# Antibody Fv variants against a Flavobacteriaceae GIY-YIG nuclease family protein

The binder covered a surface of this GIY-YIG nuclease family protein where strands bearing aromatic and charged side chains met a largely helical stretch. All structures and binding effects described here were predictions from modeling, not measurements.

Target sequence: MSHCYILYSKLKDKFYIGFTQENLMDRIAKHNKGTYGRNTYTVLATDWELFFSLKCECTDQAIAVEKHIKRMKSKTYIRNLRKYPEMCGRILDLYRNKCDKST

Starting Fv: VH: EVKLLESGGGLVKPGGSLKLSCTASGITFDGFDVSWVRQIPEKRLEWVASIESDGDTNYPDSVAGRFTISRDNVRNILYLQMSSLRSEDTALYYCARDYILLYWGQGTLVTVSS VL: DIVMTQAAFSNPVTLGTSASISCRSTKSLDNRPGYDYFYWYLQKPGQSPQLLIYQLSDRASGVPNRFSSSGSGTDFTLRISRVEAEDVGVYYCAQGVRGRFTFGGGTKLEIK

This is the structural model for those sequences.
């Protein structure tokens, strides 16, 4: 199970979009401590909080969803994604085939 | 340390009004969803108001038209204006922040009685 | 509105054994969006509620992995392995689609 997660920093008024296989709240704590290295976007703030997350069936879907959300470049899109569950369902369905095996 | 502190509870007669406040330290309300949830002691929890980060408000039918949630983002204060109070509004009123209700205060008691 | 239903008491359990707490909704929470807004809360005696599980099965910070949650459709279950004395309290399920929350009536965990 993988997450495409969205963090918000009020200090910077910025969203951060990422993906993880680890516990989401543990991941957020690491972002706030800066333990992922100095070149990550999240070192810009220490007040990252969970805004929303999308639970994906596989990591490839989570990556595709992350890229999709990043391409929109819209705070309004991100806020609506949490507000309107059908938007979340559509983006997940759009990339569900990323979890098809090619063994 | 994160702390939410409700105040403004008390005894009020049916038909009366009361305004609750919630102050936050260690976290901000601005940019986040914030809610009021009430509880009759040792009984069910009932959500009664939310204000979203964009200012949209939501209420259940049980309090719609009688309760108004608002906030002052500069002072970091959440409010609940309660009007036309009824005995069934007697409860401990919590404030809670985030869409997942991650942070809770300790509550302020409202008693509606003759 | 979606009604969440729980039994008021769990079957009493012996310390160190497993407990299960059930929750039902009046409307199916299938199709992901419902799962994203399903929560469990614990209210220990004399305390405010605290988030235990969000997104159906994800543990909040500091919640040990002996707590797990699953479900589909209208049926949801919180499982607690190796119950400890500090697990005593009332467990609430909830949903919060579009910021409109409804809570179950709460299930009191009893220890023999």
């Amino acid at each position: 199970m993988s997450h495409c997660y969205i963090l918000y920093s009020k200090l910077k008024d910025k969203f951060y979009i990422g993906f993880t296989q680890e516990n989401l709240m543990d991941r957020i704590a690491k972002h706030n401590k800066g333990t992922y290295g100095r070149n990550t976007y999240t070192v810009l703030a220490t007040d990252w909080e969970l805004f929303f997350s999308l639970k994906c069936e596989c990591t490839d879907q989570a990556i595709a969803v992350e890229k999709h959300i990043k391409r929109m470049k819209s705070k309004t899109y991100i806020r609506n994604l949490r507000k309107y569950p059908e938007m979340c369902g559509r983006i997940l369905d759009l990339y569900r085939n990323k979890c098809d095996k090619s063994t | 340390e994160v702390k939410l502190l409700e105040s403004g509870g008390g005894l009020v007669k049916p038909g009366g009004s009361l305004k609750l406040s919630c102050t936050a330290s260690g976290i901000t309300f601005d940019g986040f969803d914030v809610s009021w949830v009430r509880q009759i002691p040792e009984k069910r929890l009932e959500w009664v108001a939310s204000i979203e980060s964009d200012g949209d408000t939501n209420y259940p039918d049980s309090v719609a038209g009688r309760f108004t949630i608002s906030r002052d983002n500069v002072r970091n204060i959440l409010y609940l204006q309660m009007s036309s109070l009824r005995s069934e509004d007697t409860a401990l009123y919590y404030c809670a922040r985030d869409y997942i209700l991650l942070y809770w205060g300790q509550g302020t008691l409202v008693t509606v009685s003759s | 509105d979606i009604v969440m239903t729980q039994a008021a008491f769990s079957n009493p359990v012996t310390l160190g054994t497993s407990a299960s707490i059930s929750c039902r909704s009046t409307k199916s929470l299938d199709n992901r969006p419902g799962y994203d807004y399903f929560y469990w809360y614990l209210q220990k005696p004399g305390q405010s509620p605290q988030l235990l599980i969000y997104q159906l099965s994800d543990r909040a910070s500091g919640v040990p992995n002996r707590f797990s949650s699953s479900g589909s459709g209208t049926d949801f279950t919180l499982r607690i392995s190796r119950v400890e004395a500090e697990d005593v309290g009332v467990y609430y399920c909830a949903q919060g689609v579009r910021g409109r929350f409804t809570f179950g009536g709460g299930t009191k965990l009893e220890i023999k």

Numbering runs sequentially along each chain. Binder residues are marked HC (heavy chain) or LC (light chain), and unmarked residues belong to the target. Each variant was built on and compared with the working design, the best one up to that point.

Variant 1. HC Asp33→Glu + HC Arg97→Asp changed residues in CDR-H1 and CDR-H3 that formed salt bridges with Arg82 and Glu49, respectively. Binding-wise, the variant was predicted to be severely impaired. It could not be placed reliably on the target. An acid facing Glu49 may have turned attraction into repulsion.

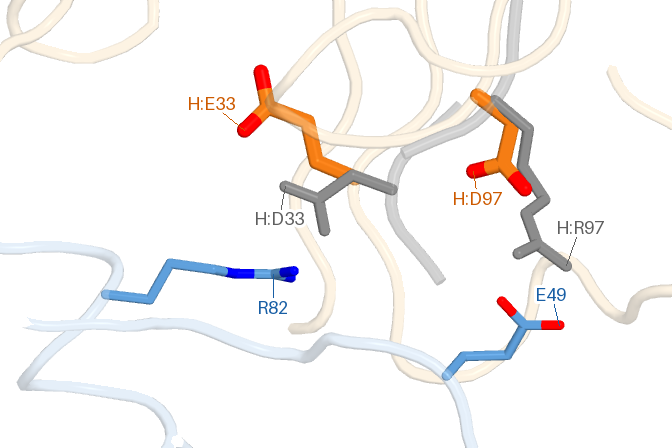
HC Asp33→Glu + HC Arg97→Asp with target Glu49 and Arg82, showing old side chains in gray, new ones in orange and target residues in blue. Only one of the repeated predictions is pictured each time, with dashes for its possible hydrogen bonds; some don't hold up in repeat predictions, and the text doesn't count them.

Variant 2. HC Asp98→Ile + LC Arg32→Glu removed an acid close to Glu49 and reversed a CDR-L1 charge that paired with Asp93 near Arg96. Per the model, the pair probably impaired recognition severely. No dependable pose emerged. Relieving like-charge contacts may not have offset placing an acid near Asp93.

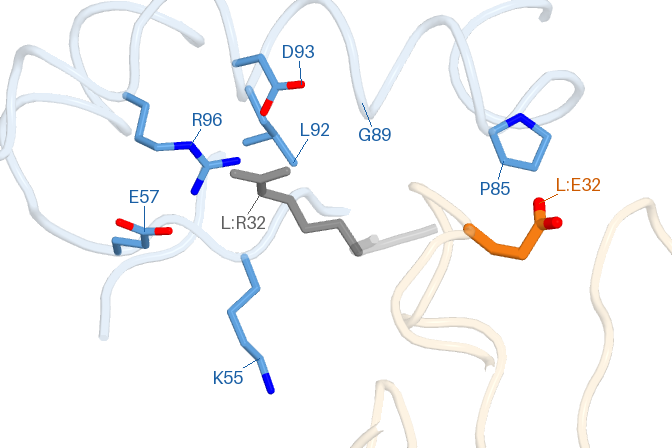
LC Arg32→Glu, superimposed on the earlier design's pose, with target Lys55, Glu57, Asp93 and Arg96.

Variant 3. HC Tyr99→Asn + HC Leu102→Lys replaced a CDR-H3 ring lying against Phe51, Phe52 and Arg82, and a leucine with no stable contact. Applied to this binder, the pair was predicted to be highly detrimental. The binding arrangement was left uncertain, plausibly because a small amide could not cover the aromatic patch.

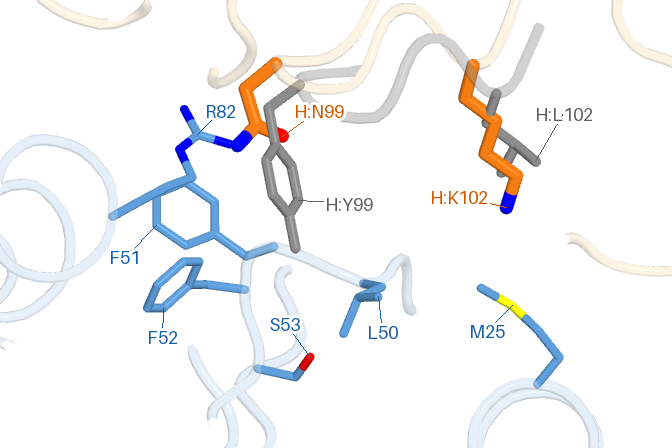
HC Tyr99→Asn + HC Leu102→Lys with target Met25, Phe51, Phe52 and Arg82.

Variant 4. LC Gln55→Ala + LC Arg98→Tyr altered a CDR-L2 glutamine hydrogen-bonded to Ser53 and Lys55, and a CDR-L3 arginine that touched Pro85 and paired with Glu86. It seemed that the pair left predicted affinity higher, and both were carried forward. The alanine only grazed the target, while the tyrosine rested on Pro85 and hydrogen-bonded to Glu86. Rings often suit proline surfaces, but neither substitution was tested alone.

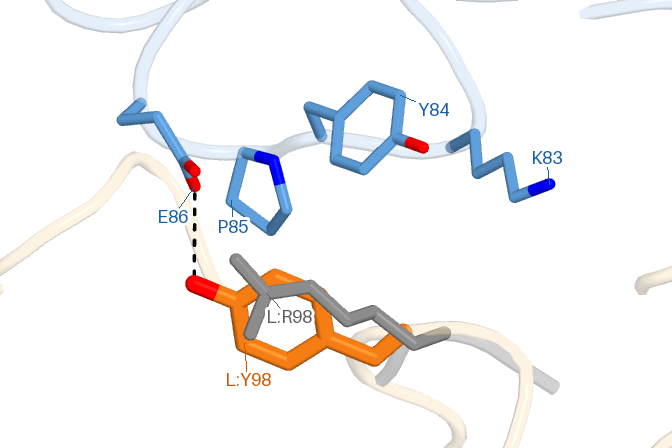
LC Arg98→Tyr with target Lys83, Tyr84, Pro85 and Glu86.

Variant 5. LC Asp36→Gln lengthened a CDR-L1 side chain that scarcely reached Ser53, Leu54 and Lys55. When modeled, it appeared to enhance binding, and it joined the working design. The glutamine settled against Phe52, Leu54 and Lys55, although HC Tyr99 left Phe51. A longer, neutral but still polar side chain probably fitted this partly hydrophobic strand better.

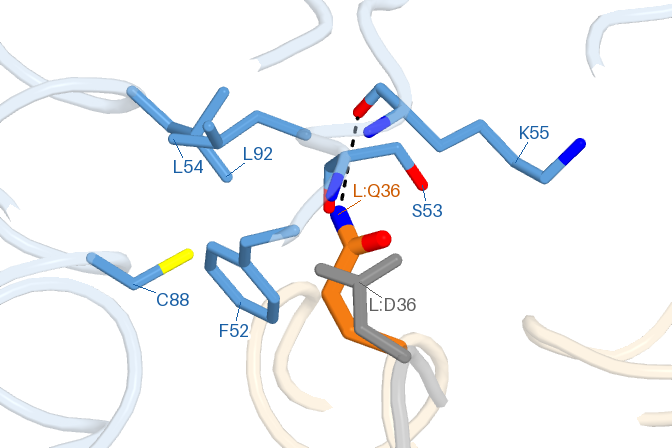
LC Asp36→Gln with target Phe52, Ser53, Leu54 and Lys55.

Variant 6. LC Gln36→Met + LC Tyr98→His replaced the glutamine on that strand and the tyrosine on Pro85 and Glu86. Binding-wise, the variant was predicted to be far poorer. Methionine found no lasting contact, and histidine kept Pro85 but lost Glu86. Length alone was apparently not enough at LC 36, though either change could have caused the drop.

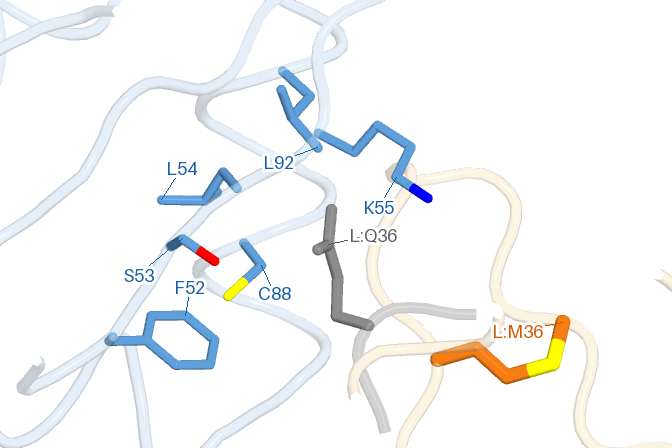
LC Gln36→Met with target Phe52, Leu54 and Lys55.

Variant 7. HC Asp30→Gln + HC Phe32→Ile changed CDR-H1 residues that paired with Lys10 and lay against Tyr8 and Glu49, respectively. Per the model, recognition probably suffered greatly. Glutamine touched Lys10 without a salt bridge, and isoleucine hardly reached the ring's former partners. Losing both the charge and the flat aromatic face likely loosened this loop's hold.

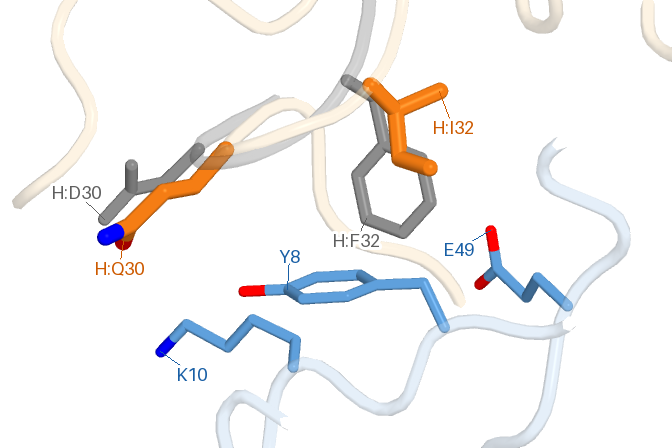
HC Asp30→Gln + HC Phe32→Ile with target Tyr8, Lys10 and Glu49.

Variant 8. HC Ser53→Trp + LC Asp58→Val replaced a CDR-H2 serine just brushing Arg79 and a CDR-L2 aspartate bonded to His3 and Lys55. Applied to the working design, the pair was predicted to be strongly detrimental. Tryptophan lay against Arg79 and valine against His3, but this packing apparently did not repay the lost hydrogen bond and salt bridge.

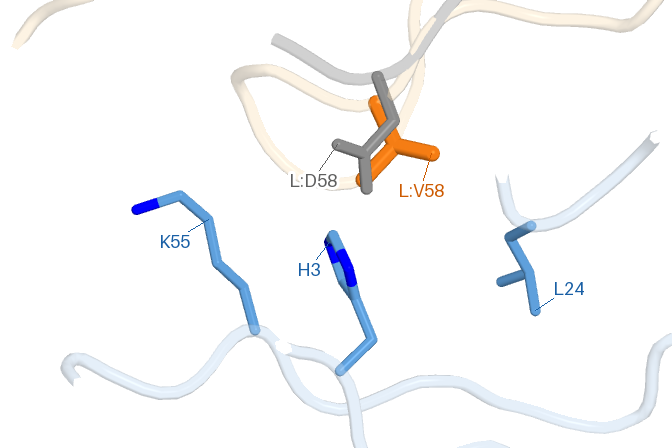
LC Asp58→Val with target His3, Leu24 and Lys55.

Variant 9. HC Phe32→Gly + LC Tyr98→Met removed the rings on Tyr8 and Glu49 and on Pro85 and Glu86. Predicted affinity seemed lower. Glycine made no steady contact, while methionine touched Tyr84 and Pro85 but could not keep the hydrogen bond to Glu86. HC Glu52 also lost its salt bridge with Lys83, so several losses may have contributed.

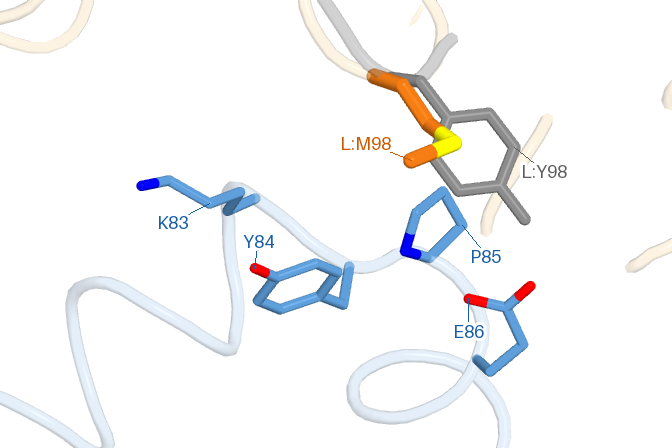
LC Tyr98→Met with target Tyr84, Pro85 and Glu86.

Variant 10. LC Val97→Leu enlarged a CDR-L3 residue that only skimmed Pro85. In the model it appeared to leave binding essentially unaffected, and it was not retained. Leucine did reach Pro85, but perhaps added little to a proline that other LC residues already covered.

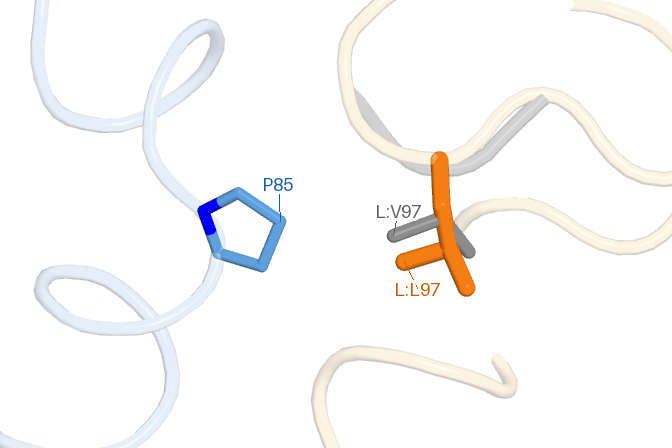
LC Val97→Leu with target Pro85.

Variant 11. HC Phe32→Met + LC Ala55→Asp changed the ring on Tyr8 and Glu49 and an alanine in slight contact with Lys55. Binding-wise, the variant was predicted to be impaired. Aspartate gained a salt bridge and backbone hydrogen bond with Lys55, but methionine kept only Tyr8, and LC Gln36 left Leu54. The packing losses may have outweighed the new charge pair.

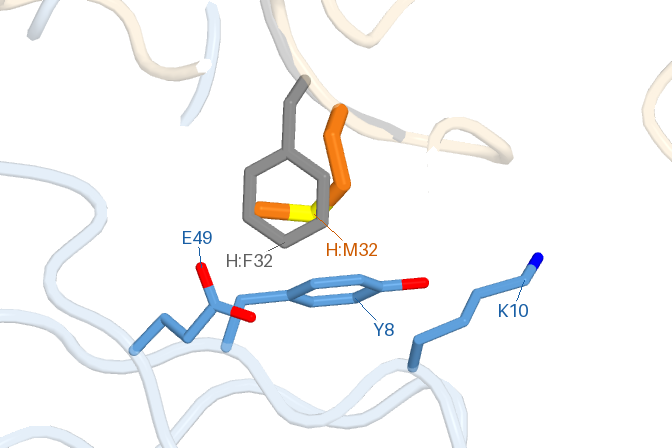
HC Phe32→Met with target Tyr8, Lys10 and Glu49.

Variant 12. HC Asp30→Trp + LC Arg32→Trp replaced the partner of Lys10 and an arginine that by then paired with Glu57, still near Arg96. Per the model, the pair probably weakened recognition sharply. The tryptophans lay against Lys10 and Pro85, respectively, and LC Pro33 lost contact with Pro85. Bulk seemed a poor exchange for the salt bridges.

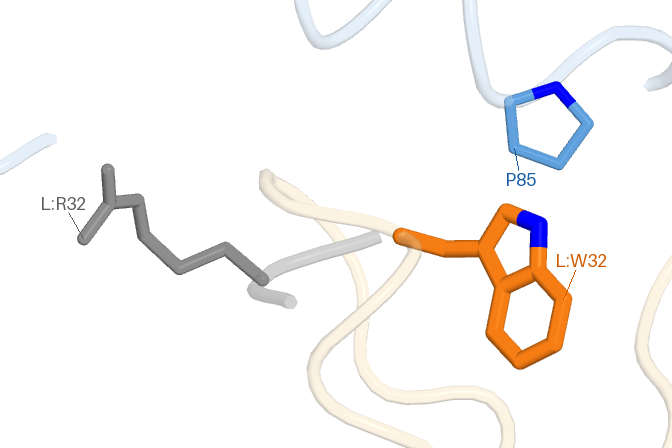
LC Arg32→Trp with target Pro85, the earlier binder being superimposed on the new pose.

Variant 13. HC Gly31→Glu + HC Glu52→Tyr changed a CDR-H1 glycine that barely met Tyr8 and a CDR-H2 glutamate paired with Lys83. Applied to this binder, the pair was predicted to be beneficial, and both were kept. The new glutamate lay against Tyr8, Phe15 and Phe51, formed a salt bridge with Arg79 and hydrogen-bonded to Arg82 through backbone. Tyrosine stayed against Lys83. Filling the space beside the glycine plausibly helped despite nearby Asp13, though its share was not isolated.

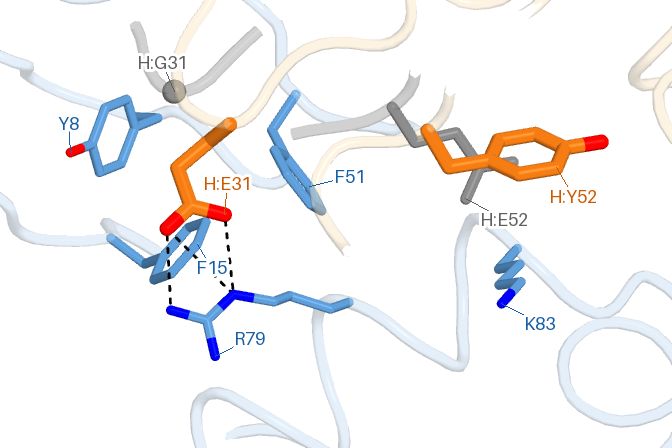
HC Gly31→Glu + HC Glu52→Tyr with target Tyr8, Phe15, Phe51, Arg79 and Lys83.

Variant 14. LC Tyr37→Glu replaced a CDR-L1 ring resting on Phe52 and Pro85. It seemed to leave predicted affinity lower. Glutamate held no stable contact, and HC Tyr99 lost its hydrogen bond to the Ser53 backbone. This nonpolar patch probably offered a carboxylate little.

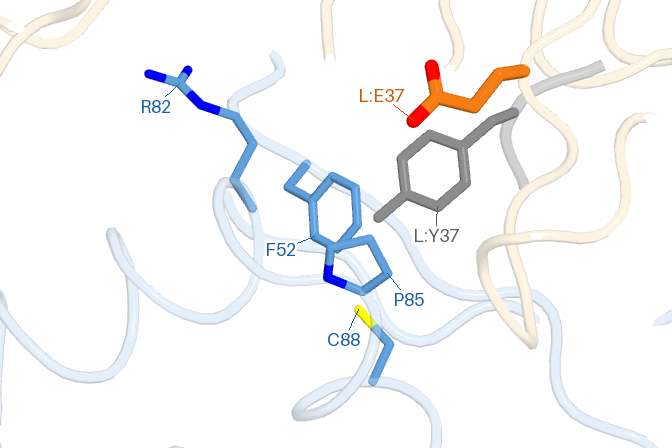
LC Tyr37→Glu with target Phe52, Arg82, Pro85 and Cys88.

Variant 15. HC Thr28→Ala + LC Pro33→Val changed a CDR-H1 threonine grazing Lys10 and a CDR-L1 proline against Pro85, Cys88 and Gly89. When modeled, the pair appeared to enhance binding, and both entered the working design. Alanine touched Tyr8 and made a backbone hydrogen bond to Glu49, while valine kept Pro85 and Cys88. HC Phe32 shifted from Glu49 to Leu50, and HC Tyr99 gained a hydrogen bond to Ser53, suggesting that the loops had settled more snugly.

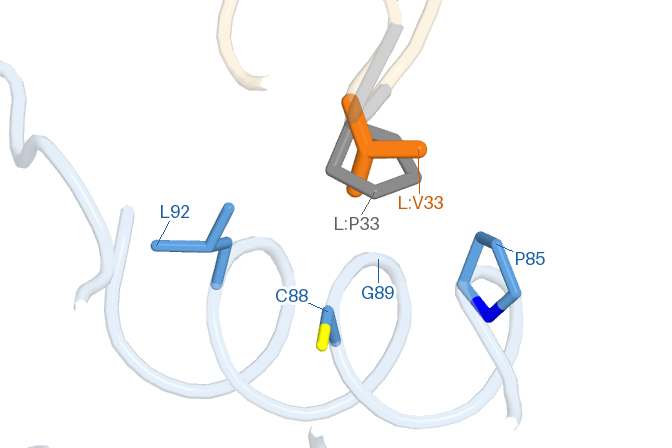
LC Pro33→Val with target Pro85, Cys88, Gly89 and Leu92.

Variant 16. HC Arg97→Ser + LC Tyr54→Phe altered the partner of Glu49 and a framework tyrosine on Met25. Binding-wise, the variant was predicted to be greatly impaired. Phenylalanine kept Met25 and added Leu50, but serine lost touch with the target. HC Ala28 and HC Asp30 also lost their bonds to Glu49 and Lys10, so the arginine may have helped position CDR-H1.

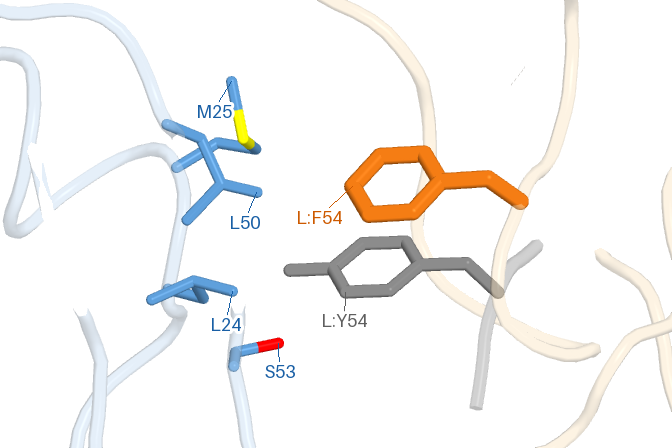
LC Tyr54→Phe with target Leu24, Met25, Leu50 and Ser53.

Variant 17. HC Asp33→Gly + LC Arg32→Ile removed the partner of Arg82 and an arginine that now touched Gly89, paired with Asp93 and hydrogen-bonded to the Glu86 backbone. Per the model, the pair probably impaired recognition. Glycine scarcely met Arg82, and isoleucine rested on Leu92, a nonpolar contact that likely fell short of replacing the polar ones.

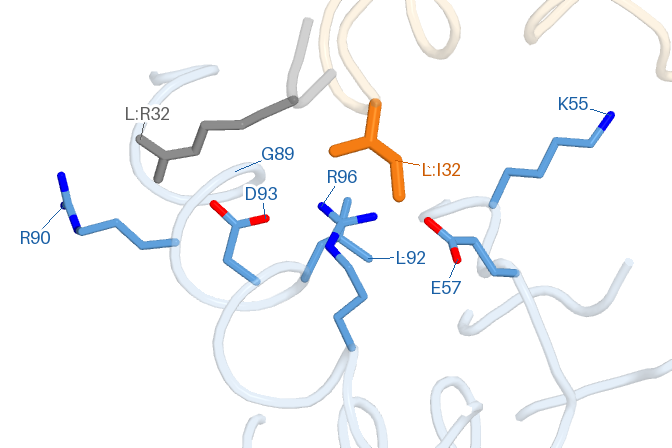
LC Arg32→Ile with target Gly89, Leu92, Asp93 and Arg96.

Variant 18. HC Arg97→His + LC Ser61→Leu changed the partner of Glu49 and a CDR-L2 serine against Met25. Applied to the working design, the pair was predicted to be very detrimental. Leucine still touched Met25, but histidine hardly reached Glu49. Being shorter and mostly neutral, it probably could not stand in for arginine.

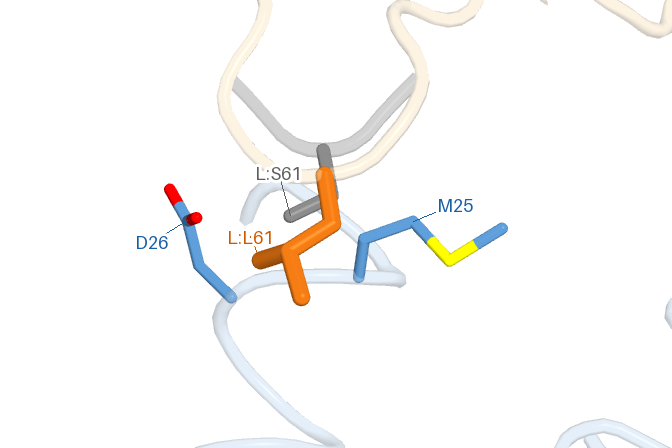
LC Ser61→Leu with target Met25 and Asp26.

The best design overall was variant 15, predicted to bind far better than the starting Fv, with a confidently modeled interface. It carried HC Thr28→Ala + HC Gly31→Glu + HC Glu52→Tyr + LC Pro33→Val + LC Asp36→Gln + LC Gln55→Ala + LC Arg98→Tyr.

Final Fv: VH: EVKLLESGGGLVKPGGSLKLSCTASGIAFDEFDVSWVRQIPEKRLEWVASIYSDGDTNYPDSVAGRFTISRDNVRNILYLQMSSLRSEDTALYYCARDYILLYWGQGTLVTVSS VL: DIVMTQAAFSNPVTLGTSASISCRSTKSLDNRVGYQYFYWYLQKPGQSPQLLIYALSDRASGVPNRFSSSGSGTDFTLRISRVEAEDVGVYYCAQGVYGRFTFGGGTKLEIK

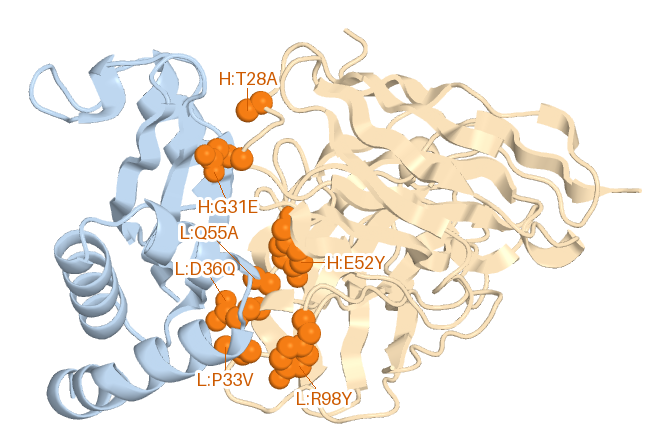
The final complex, with the target in pale blue, the binder in pale orange and side chains that differ from the start as orange spheres.

The predictions favored aromatic rings on the target's nonpolar patches: HC Phe32 on Tyr8, Leu50 and Phe51, HC Tyr99 on Phe52, and LC Tyr37 and LC Tyr98 on Pro85. They favored a neutral polar glutamine at LC 36 along Leu54 and Lys55, and compact residues at HC 28 and LC 33.

They also favored complementary charges. HC Arg97 faced Glu49 and LC Arg32 faced Asp93, while HC Asp30, HC Glu31, HC Asp33 and LC Asp58 met Lys10, Arg79, Arg82 and Lys55, respectively. Most of this evidence came from paired substitutions, with only LC 36 and LC 37 showing an effect on their own.

The changes to avoid, on these predictions, were replacing HC Arg97 or HC Phe32, putting an acid at LC 37, and trading salt bridges for hydrophobic bulk at HC 30, LC 32 or LC 58.